# Fitting a nanobody to an addiction module killer protein

The surface this nanobody covers on its target, an addiction module killer protein from Bacteroidales, is made of an N-terminal strand and two helical stretches. It mixes hydrophobic side chains with charged and polar ones.

Target sequence: MEINFKEIYLRDLYEKGKADKKHRFQPQIIKRYIRVIDLMVNEDNVLGLTKYNSLNYEHLSGNKEGLSSVRVNDQYRIEFEEEIEDGKTIATICNITELSNHYK

Starting nanobody: EVQLVESGGGLVQPGGSLRLSCAASGFAVSDGWMSWVRQAPGKGLEWIGRIKRSGTINYNPSLKSLVTISRDNSKNTLYLQMNSLRAEDTATYYCATIAFLSEGTIKKYWGQGTTVTVSS

Backbone model:
Amino acid sequence: MEINFKEIYLRDLYEKGKADKKHRFQPQIIKRYIRVIDLMVNEDNVLGLTKYNSLNYEHLSGNKEGLSSVRVNDQYRIEFEEEIEDGKTIATICNITELSNHYK
Amino acid sequence: EVQLVESGGGLVQPGGSLRLSCAASGFAVSDGWMSWVRQAPGKGLEWIGRIKRSGTINYNPSLKSLVTISRDNSKNTLYLQMNSLRAEDTATYYCATIAFLSEGTIKKYWGQGTTVTVSS
Repeated sequence: MEINFKEIYLRDLYEKGKADKKHRFQPQIIKRYIRVIDLMVNEDNVLGLTKYNSLNYEHLSGNKEGLSSVRVNDQYRIEFEEEIEDGKTIATICNITELSNHYK
Repeated sequence: EVQLVESGGGLVQPGGSLRLSCAASGFAVSDGWMSWVRQAPGKGLEWIGRIKRSGTINYNPSLKSLVTISRDNSKNTLYLQMNSLRAEDTATYYCATIAFLSEGTIKKYWGQGTTVTVSS
């Protein structure tokens, strides 16, 4: 899949393995974030994320309706928007919006 | 546009050696994470190894003694050296990249593959 990062810190976590002053994460969370992004980019579409029970891929509701998420650990999830490319019926683009501690 | 083209496959005898090439265009091989993956007939994909942008190489532990990954940035080409080949190494070999495109995009690209047959 194509992965876009909506915030610079999200790209820097993946590309450089480094957090910034406003977005601090433990090194183990950064390692898991990188591994999950690797899994996402290696799948053809979002249905590929369902192959991994540990990811707990889900569509969010309520005030976060329109977002999807995958699990990093018990405390953190990656939140993203899905896009469907022209001529496709399943999302093949993920726009990463947040590495969130909101769910635990 | 990003393209990957594998070459160097063919028929080789058991115990032989072969070097596969993956010529890249549309991006620099030094700017992406590049991988070798293989698929034996009727089997799933088997990861061989990866070279990161830094030059750090990670191998599948079961294949580490048989393969060597390298790249030549001046030729924009990734290599897979394979030694002591056996019939079980018969497969289609693919290179793949996770390319860091402009504006913070990452995307995976696959080559079409090159076939290696190990047989007497």

Nothing here has been measured in a lab: both the structures and the effects on binding are computed. Each step mutates the running best, which at first is the starting nanobody. Residues are numbered sequentially along each chain, not by an antibody scheme, and belong to the nanobody unless marked as the target's.

## Step 1: I98Y

What does a larger, aromatic side chain do at I98 in CDR3? The starting nanobody cannot be placed reliably on the target, so the isoleucine has no known partners.

Result: Predicted affinity falls. The variant has no dependable pose either, leaving no contacts to explain why.

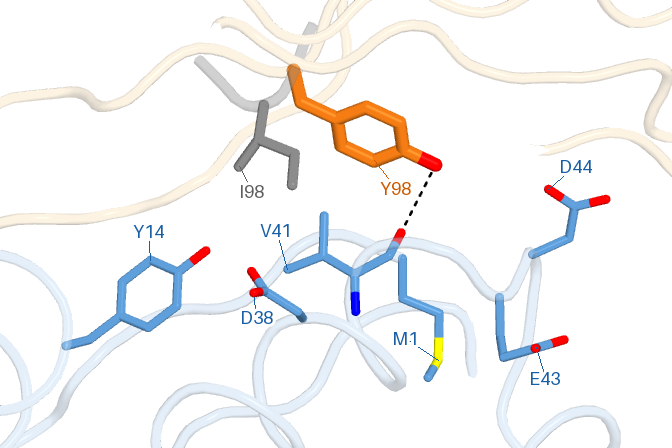
I98Y near target residues including Y14, D38 and V41, with the old side chain gray, the new one orange and the target's residues blue. Only one of the repeated predictions is pictured each time, with dashes for its possible hydrogen bonds; some don't hold up in repeat predictions, and the text doesn't count them.

## Step 2: R50S + K107S

What if small serines replace R50 in CDR2 and K107 in CDR3? Neither positively charged residue can be assigned a contact.

Result: The pair is predicted to be harmful. Placement remains uncertain, and the two effects cannot be separated.

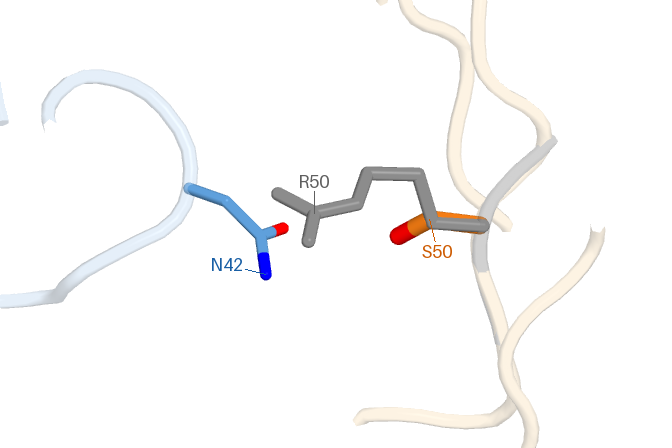
R50S beside target N42, with the old binder laid onto the new pose.

## Step 3: R53S + K108T

How does the design respond to losing two other positive charges, R53 in CDR2 and K108 in CDR3? Their partners are likewise unknown.

Result: Predicted binding is reduced, again without a trustworthy structure to interpret. The starting nanobody remains the running best.

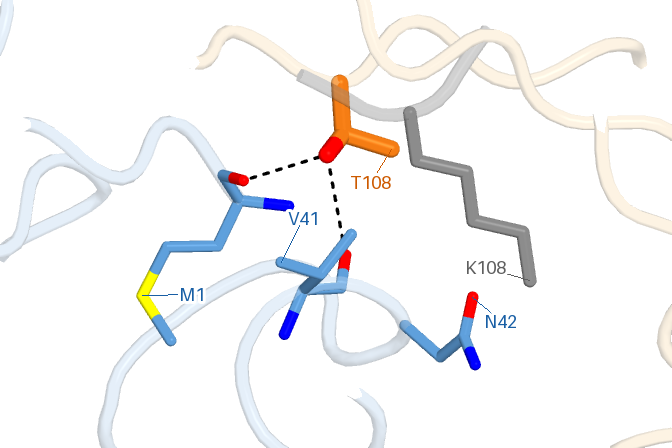
K108T with target M1, V41 and N42.

## Step 4: R53N + T105Y

What about asparagine at 53, together with tyrosine at 105 in CDR3? There is no reliable picture of what R53 or T105 touches.

Result: Predicted affinity rises, and this becomes the running best. A credible pose emerges, with N53 hydrogen bonding to target E15 and Y105 resting against target N4. Contacts on both a helix and the strand may help orient the nanobody, though neither mutation can be credited alone.

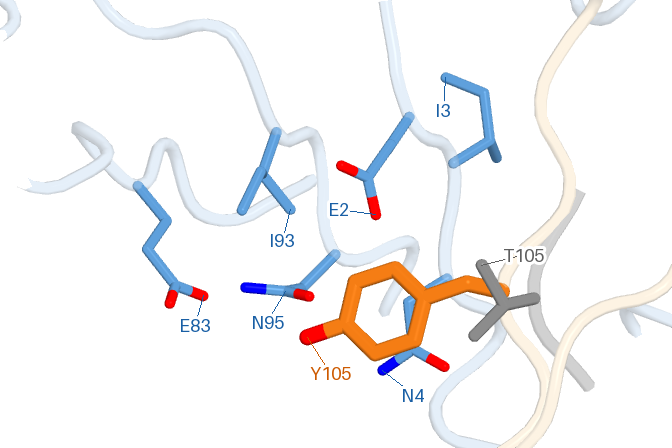
T105Y among target residues including E2, I3 and N4.

## Step 5: K108Q

K108 lies against target N42 and hydrogen bonds to it. What happens when neutral glutamine takes its place?

Result: Predicted affinity falls sharply, and the pose is no longer well defined. This design may depend on the long lysine's fit at target N42, but that does not show that the charge itself is required.

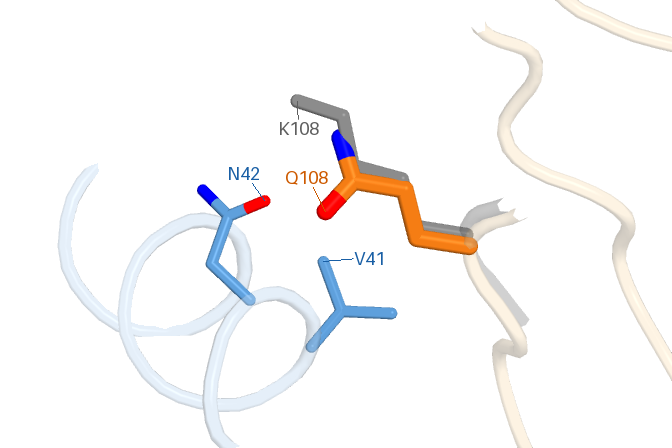
K108Q near target V41 and N42, with the variant laid onto the earlier design's pose.

## Step 6: L101P + G104L

In CDR3, L101 makes no lasting target contact, while G104 only grazes target I3, N4, F5 and R11. How do proline and leucine fare in their places?

Result: The combination is predicted to be very harmful, and no reliable pose remains. Adding proline and removing glycine both restrict the backbone, so the loop may change shape. This step cannot say which mutation is responsible.

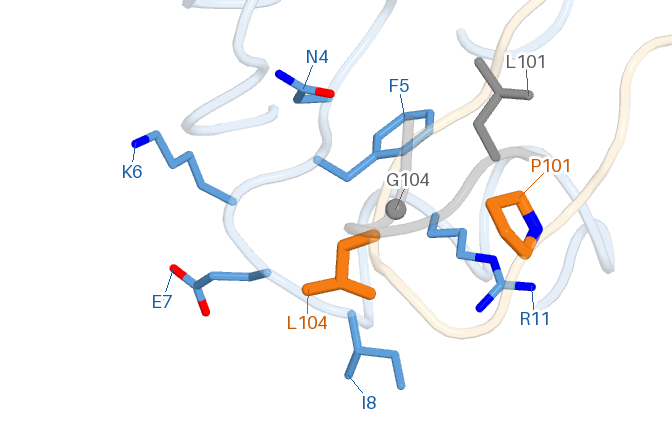
L101P + G104L with target residues including F5, I8 and R11.

## Step 7: N53R + K108Q

N53 hydrogen bonds to target E15, and K108 to target N42. What comes of restoring arginine at 53 while putting glutamine at 108?

Result: Predicted binding is greatly reduced, and the placement becomes uncertain. K108Q does this alone in step 5, so we learn only that arginine does not rescue it.

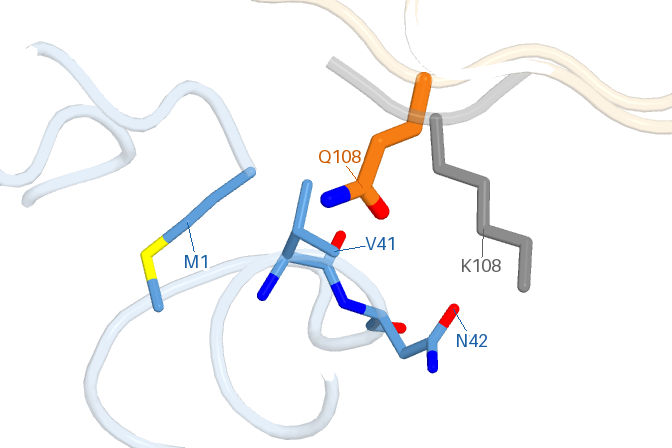
K108Q near target M1, V41 and N42, with the variant overlaid on the earlier design's pose.

## Step 8: G104L + Y105T

G104 skims target I3, N4, F5 and R11, and Y105 leans on target N4. What if 104 becomes leucine while 105 returns to threonine?

Result: Predicted affinity rises sharply, and both mutations are carried forward. L104 forms a backbone-to-backbone hydrogen bond with target F5 and nestles against target F5 and I8. T105 touches target E2 and hydrogen bonds to target N4, while E103 gains a backbone hydrogen bond to target R11.

CDR3 appears to pair with the target's strand. Leucine could cover a hydrophobic patch that glycine cannot, and threonine generally suits strands, but their shares of the gain are unresolved. In hindsight, the loss in step 6 probably involves the proline, or leucine next to Y105.

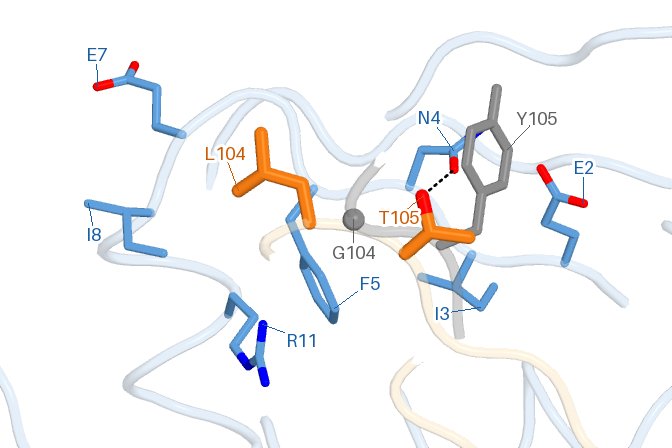
G104L + Y105T with target residues including E2, N4, F5, I8 and R11.

## Step 9: I98Y + L104F

I98 sits against target Y14 and V41, and L104 against target F5 and I8. What do aromatic rings do at these hydrophobic contacts?

Result: They are expected to reduce affinity substantially. No convincing pose survives, perhaps because one or both rings are too bulky.

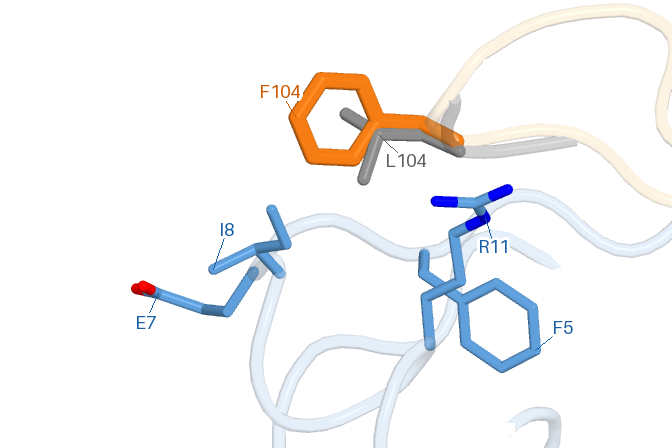
L104F with target F5, E7, I8 and R11.

## Step 10: T105N

T105 contacts target E2 and hydrogen bonds to target N4. How does asparagine compare?

Result: Predicted binding is reduced, so threonine stays. N105 still touches target E2 and hydrogen bonds to target E2, N4 and the backbone of I3, so the contacts do not explain the loss. Asparagine's weaker preference for strands is one possible cause.

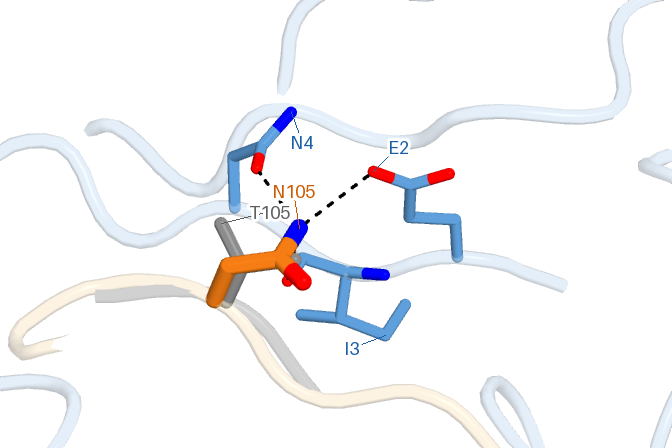
T105N beside target E2, I3 and N4.

## Step 11: W33Y

W33 in CDR1 rests on target Y14 and E15. What changes with tyrosine, a smaller aromatic tipped with a hydroxyl?

Result: The mutation is expected to enhance affinity and joins the running best. Y33 keeps the contact with target Y14 and hydrogen bonds to the backbone of target E15. Elsewhere, R50 gains a salt bridge with target D38 and K108 meets target V41, while I98 loses touch with target Y14. The smaller ring may let the nanobody settle differently against the helices.

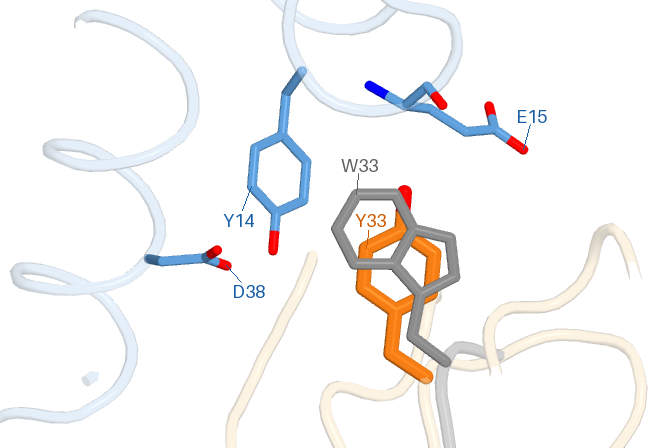
W33Y with target Y14, E15 and D38.

## Step 12: I98Y

I98 now touches only target V41. How does tyrosine fare in this setting?

Result: Predicted affinity falls steeply, and the nanobody can no longer be placed with confidence. Here the mutation acts alone, suggesting that the space by target V41 suits a compact, branched side chain better than a long ring.

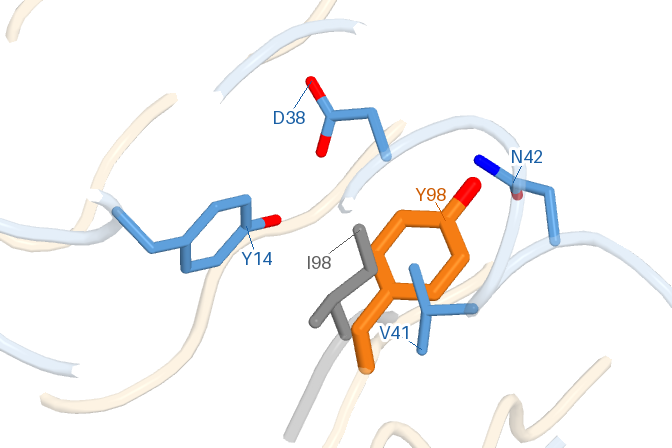
I98Y near target Y14, D38, V41 and N42, with the variant laid onto the earlier design's pose.

## Step 13: K107N + K108Q

K107 lies against target E2, while K108 touches target V41 and N42 and hydrogen bonds to the latter. What if both become neutral amides?

Result: The change is predicted to be harmful. N107 and Q108 keep the same contacts, so the cause is unclear. Losing positive charge near acidic target E2 could matter, as could the glutamine that fares poorly in step 5.

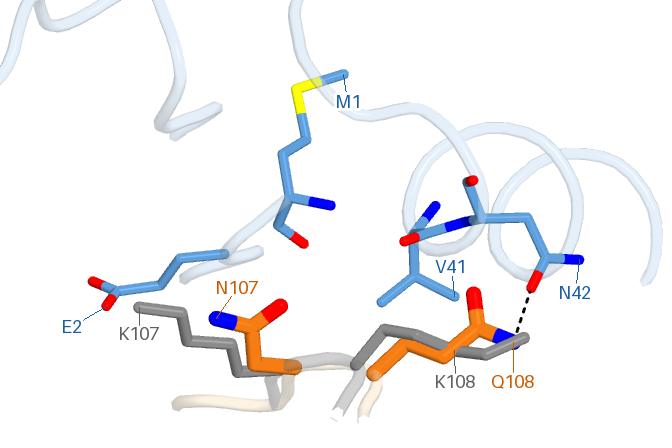
K107N + K108Q with target M1, E2, V41 and N42.

## Step 14: S54D + K108M

S54 in CDR2 has no consistent partner, whereas K108 engages target V41 and N42. What do aspartate at 54 and methionine at 108 bring?

Result: Predicted binding is essentially unchanged, and the running best stays as it is. D54 finds no stable contact. M108 loses the hydrogen bond but still lies along target V41 and N42. Unless the mutations offset each other, lysine's long nonpolar stem may matter more here than its charged tip.

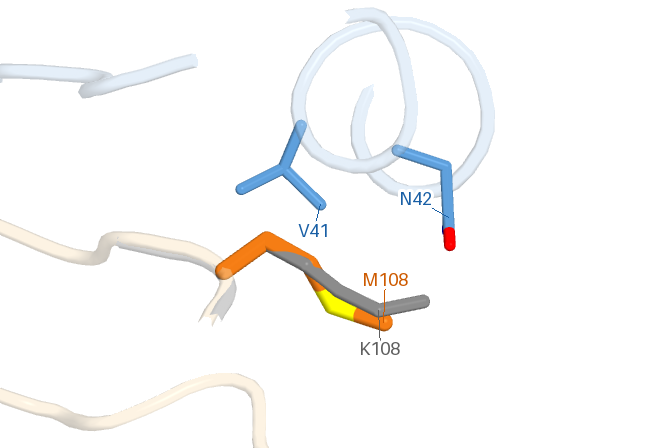
K108M beside target V41 and N42.

## Step 15: I98Y + K108M

I98 and K108 both touch target V41, and K108 also bonds to target N42. How do tyrosine and methionine behave together there?

Result: Predicted binding is much reduced, with no dependable pose. Steps 12 and 14 point to the tyrosine as the likelier cause.

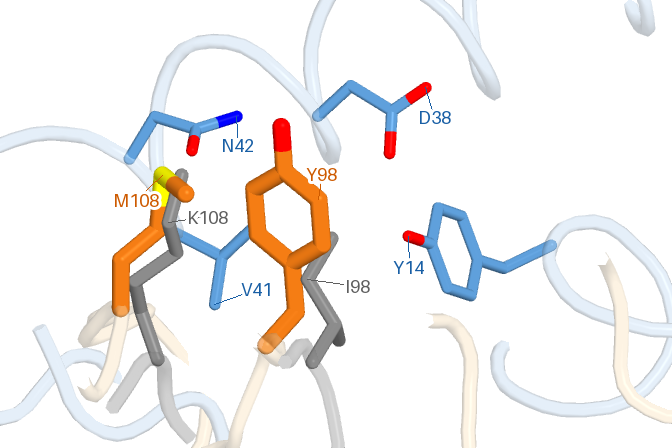
I98Y + K108M near target Y14, D38, V41 and N42, with the variant overlaid on the earlier design's pose.

## Step 16: A99V

A99 in CDR3 makes no persistent contact with the target. What does the larger valine do here?

Result: Predicted affinity falls. V99 has no regular partner either, so contacts offer no explanation. Its branched side chain might disturb the loop's shape.

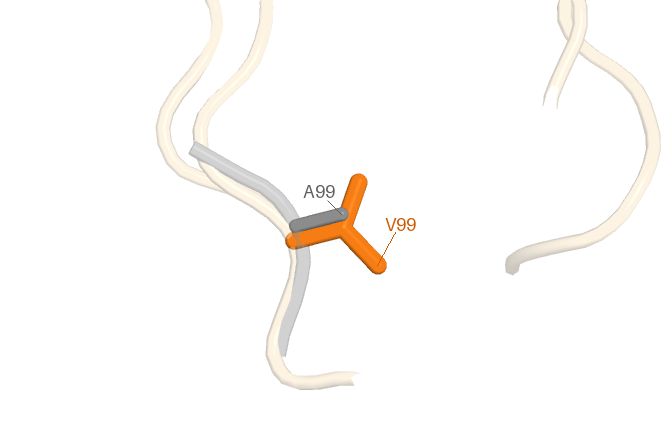
A99V, with no target residue close enough to be drawn.

## The final design: W33Y + R53N + G104L

The overall best is the design from step 11: EVQLVESGGGLVQPGGSLRLSCAASGFAVSDGYMSWVRQAPGKGLEWIGRIKNSGTINYNPSLKSLVTISRDNSKNTLYLQMNSLRAEDTATYYCATIAFLSELTIKKYWGQGTTVTVSS

Its predicted binding is greatly improved over the start, although the modelled interface is only moderately certain.

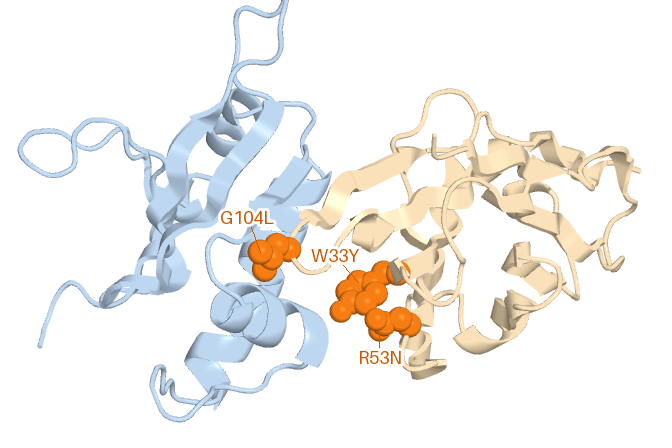
The whole final complex, with the target pale blue, the binder pale orange and the side chains that differ from the start as orange spheres.

## What this target wants from a binder

The predictions favor a CDR3 that runs along the target's N-terminal strand, with L104 and I106 making backbone hydrogen bonds to target F5 and I3, respectively. Both carry aliphatic side chains: L104 covers target F5 and I8, and I106 reaches target I3, F5, Y14 and V41. Between them, threonine is preferred to asparagine at 105, and K107 follows beside target E2.

On the first helical stretch, the favored design puts tyrosine at 33 against target Y14 and a hydrogen-bonding asparagine at 53 by target E15. Aromatic F100 lies over target R11, Y14 and E15, while S102 and E103 make backbone hydrogen bonds to target R11. Like I106, these last three nanobody residues are never mutated, so their roles rest on the modelled structure alone.

On the second, R50 pairs with target D38, compact I98 meets target V41, and a long side chain at 108, lysine or possibly methionine, spans target V41 and N42.

The predictions argue against tyrosine at 98, glutamine at 108 and valine at 99. Proline at 101, phenylalanine at 104 and loss of the charges at 50 or 107 are also suspect, though each is seen only alongside another mutation.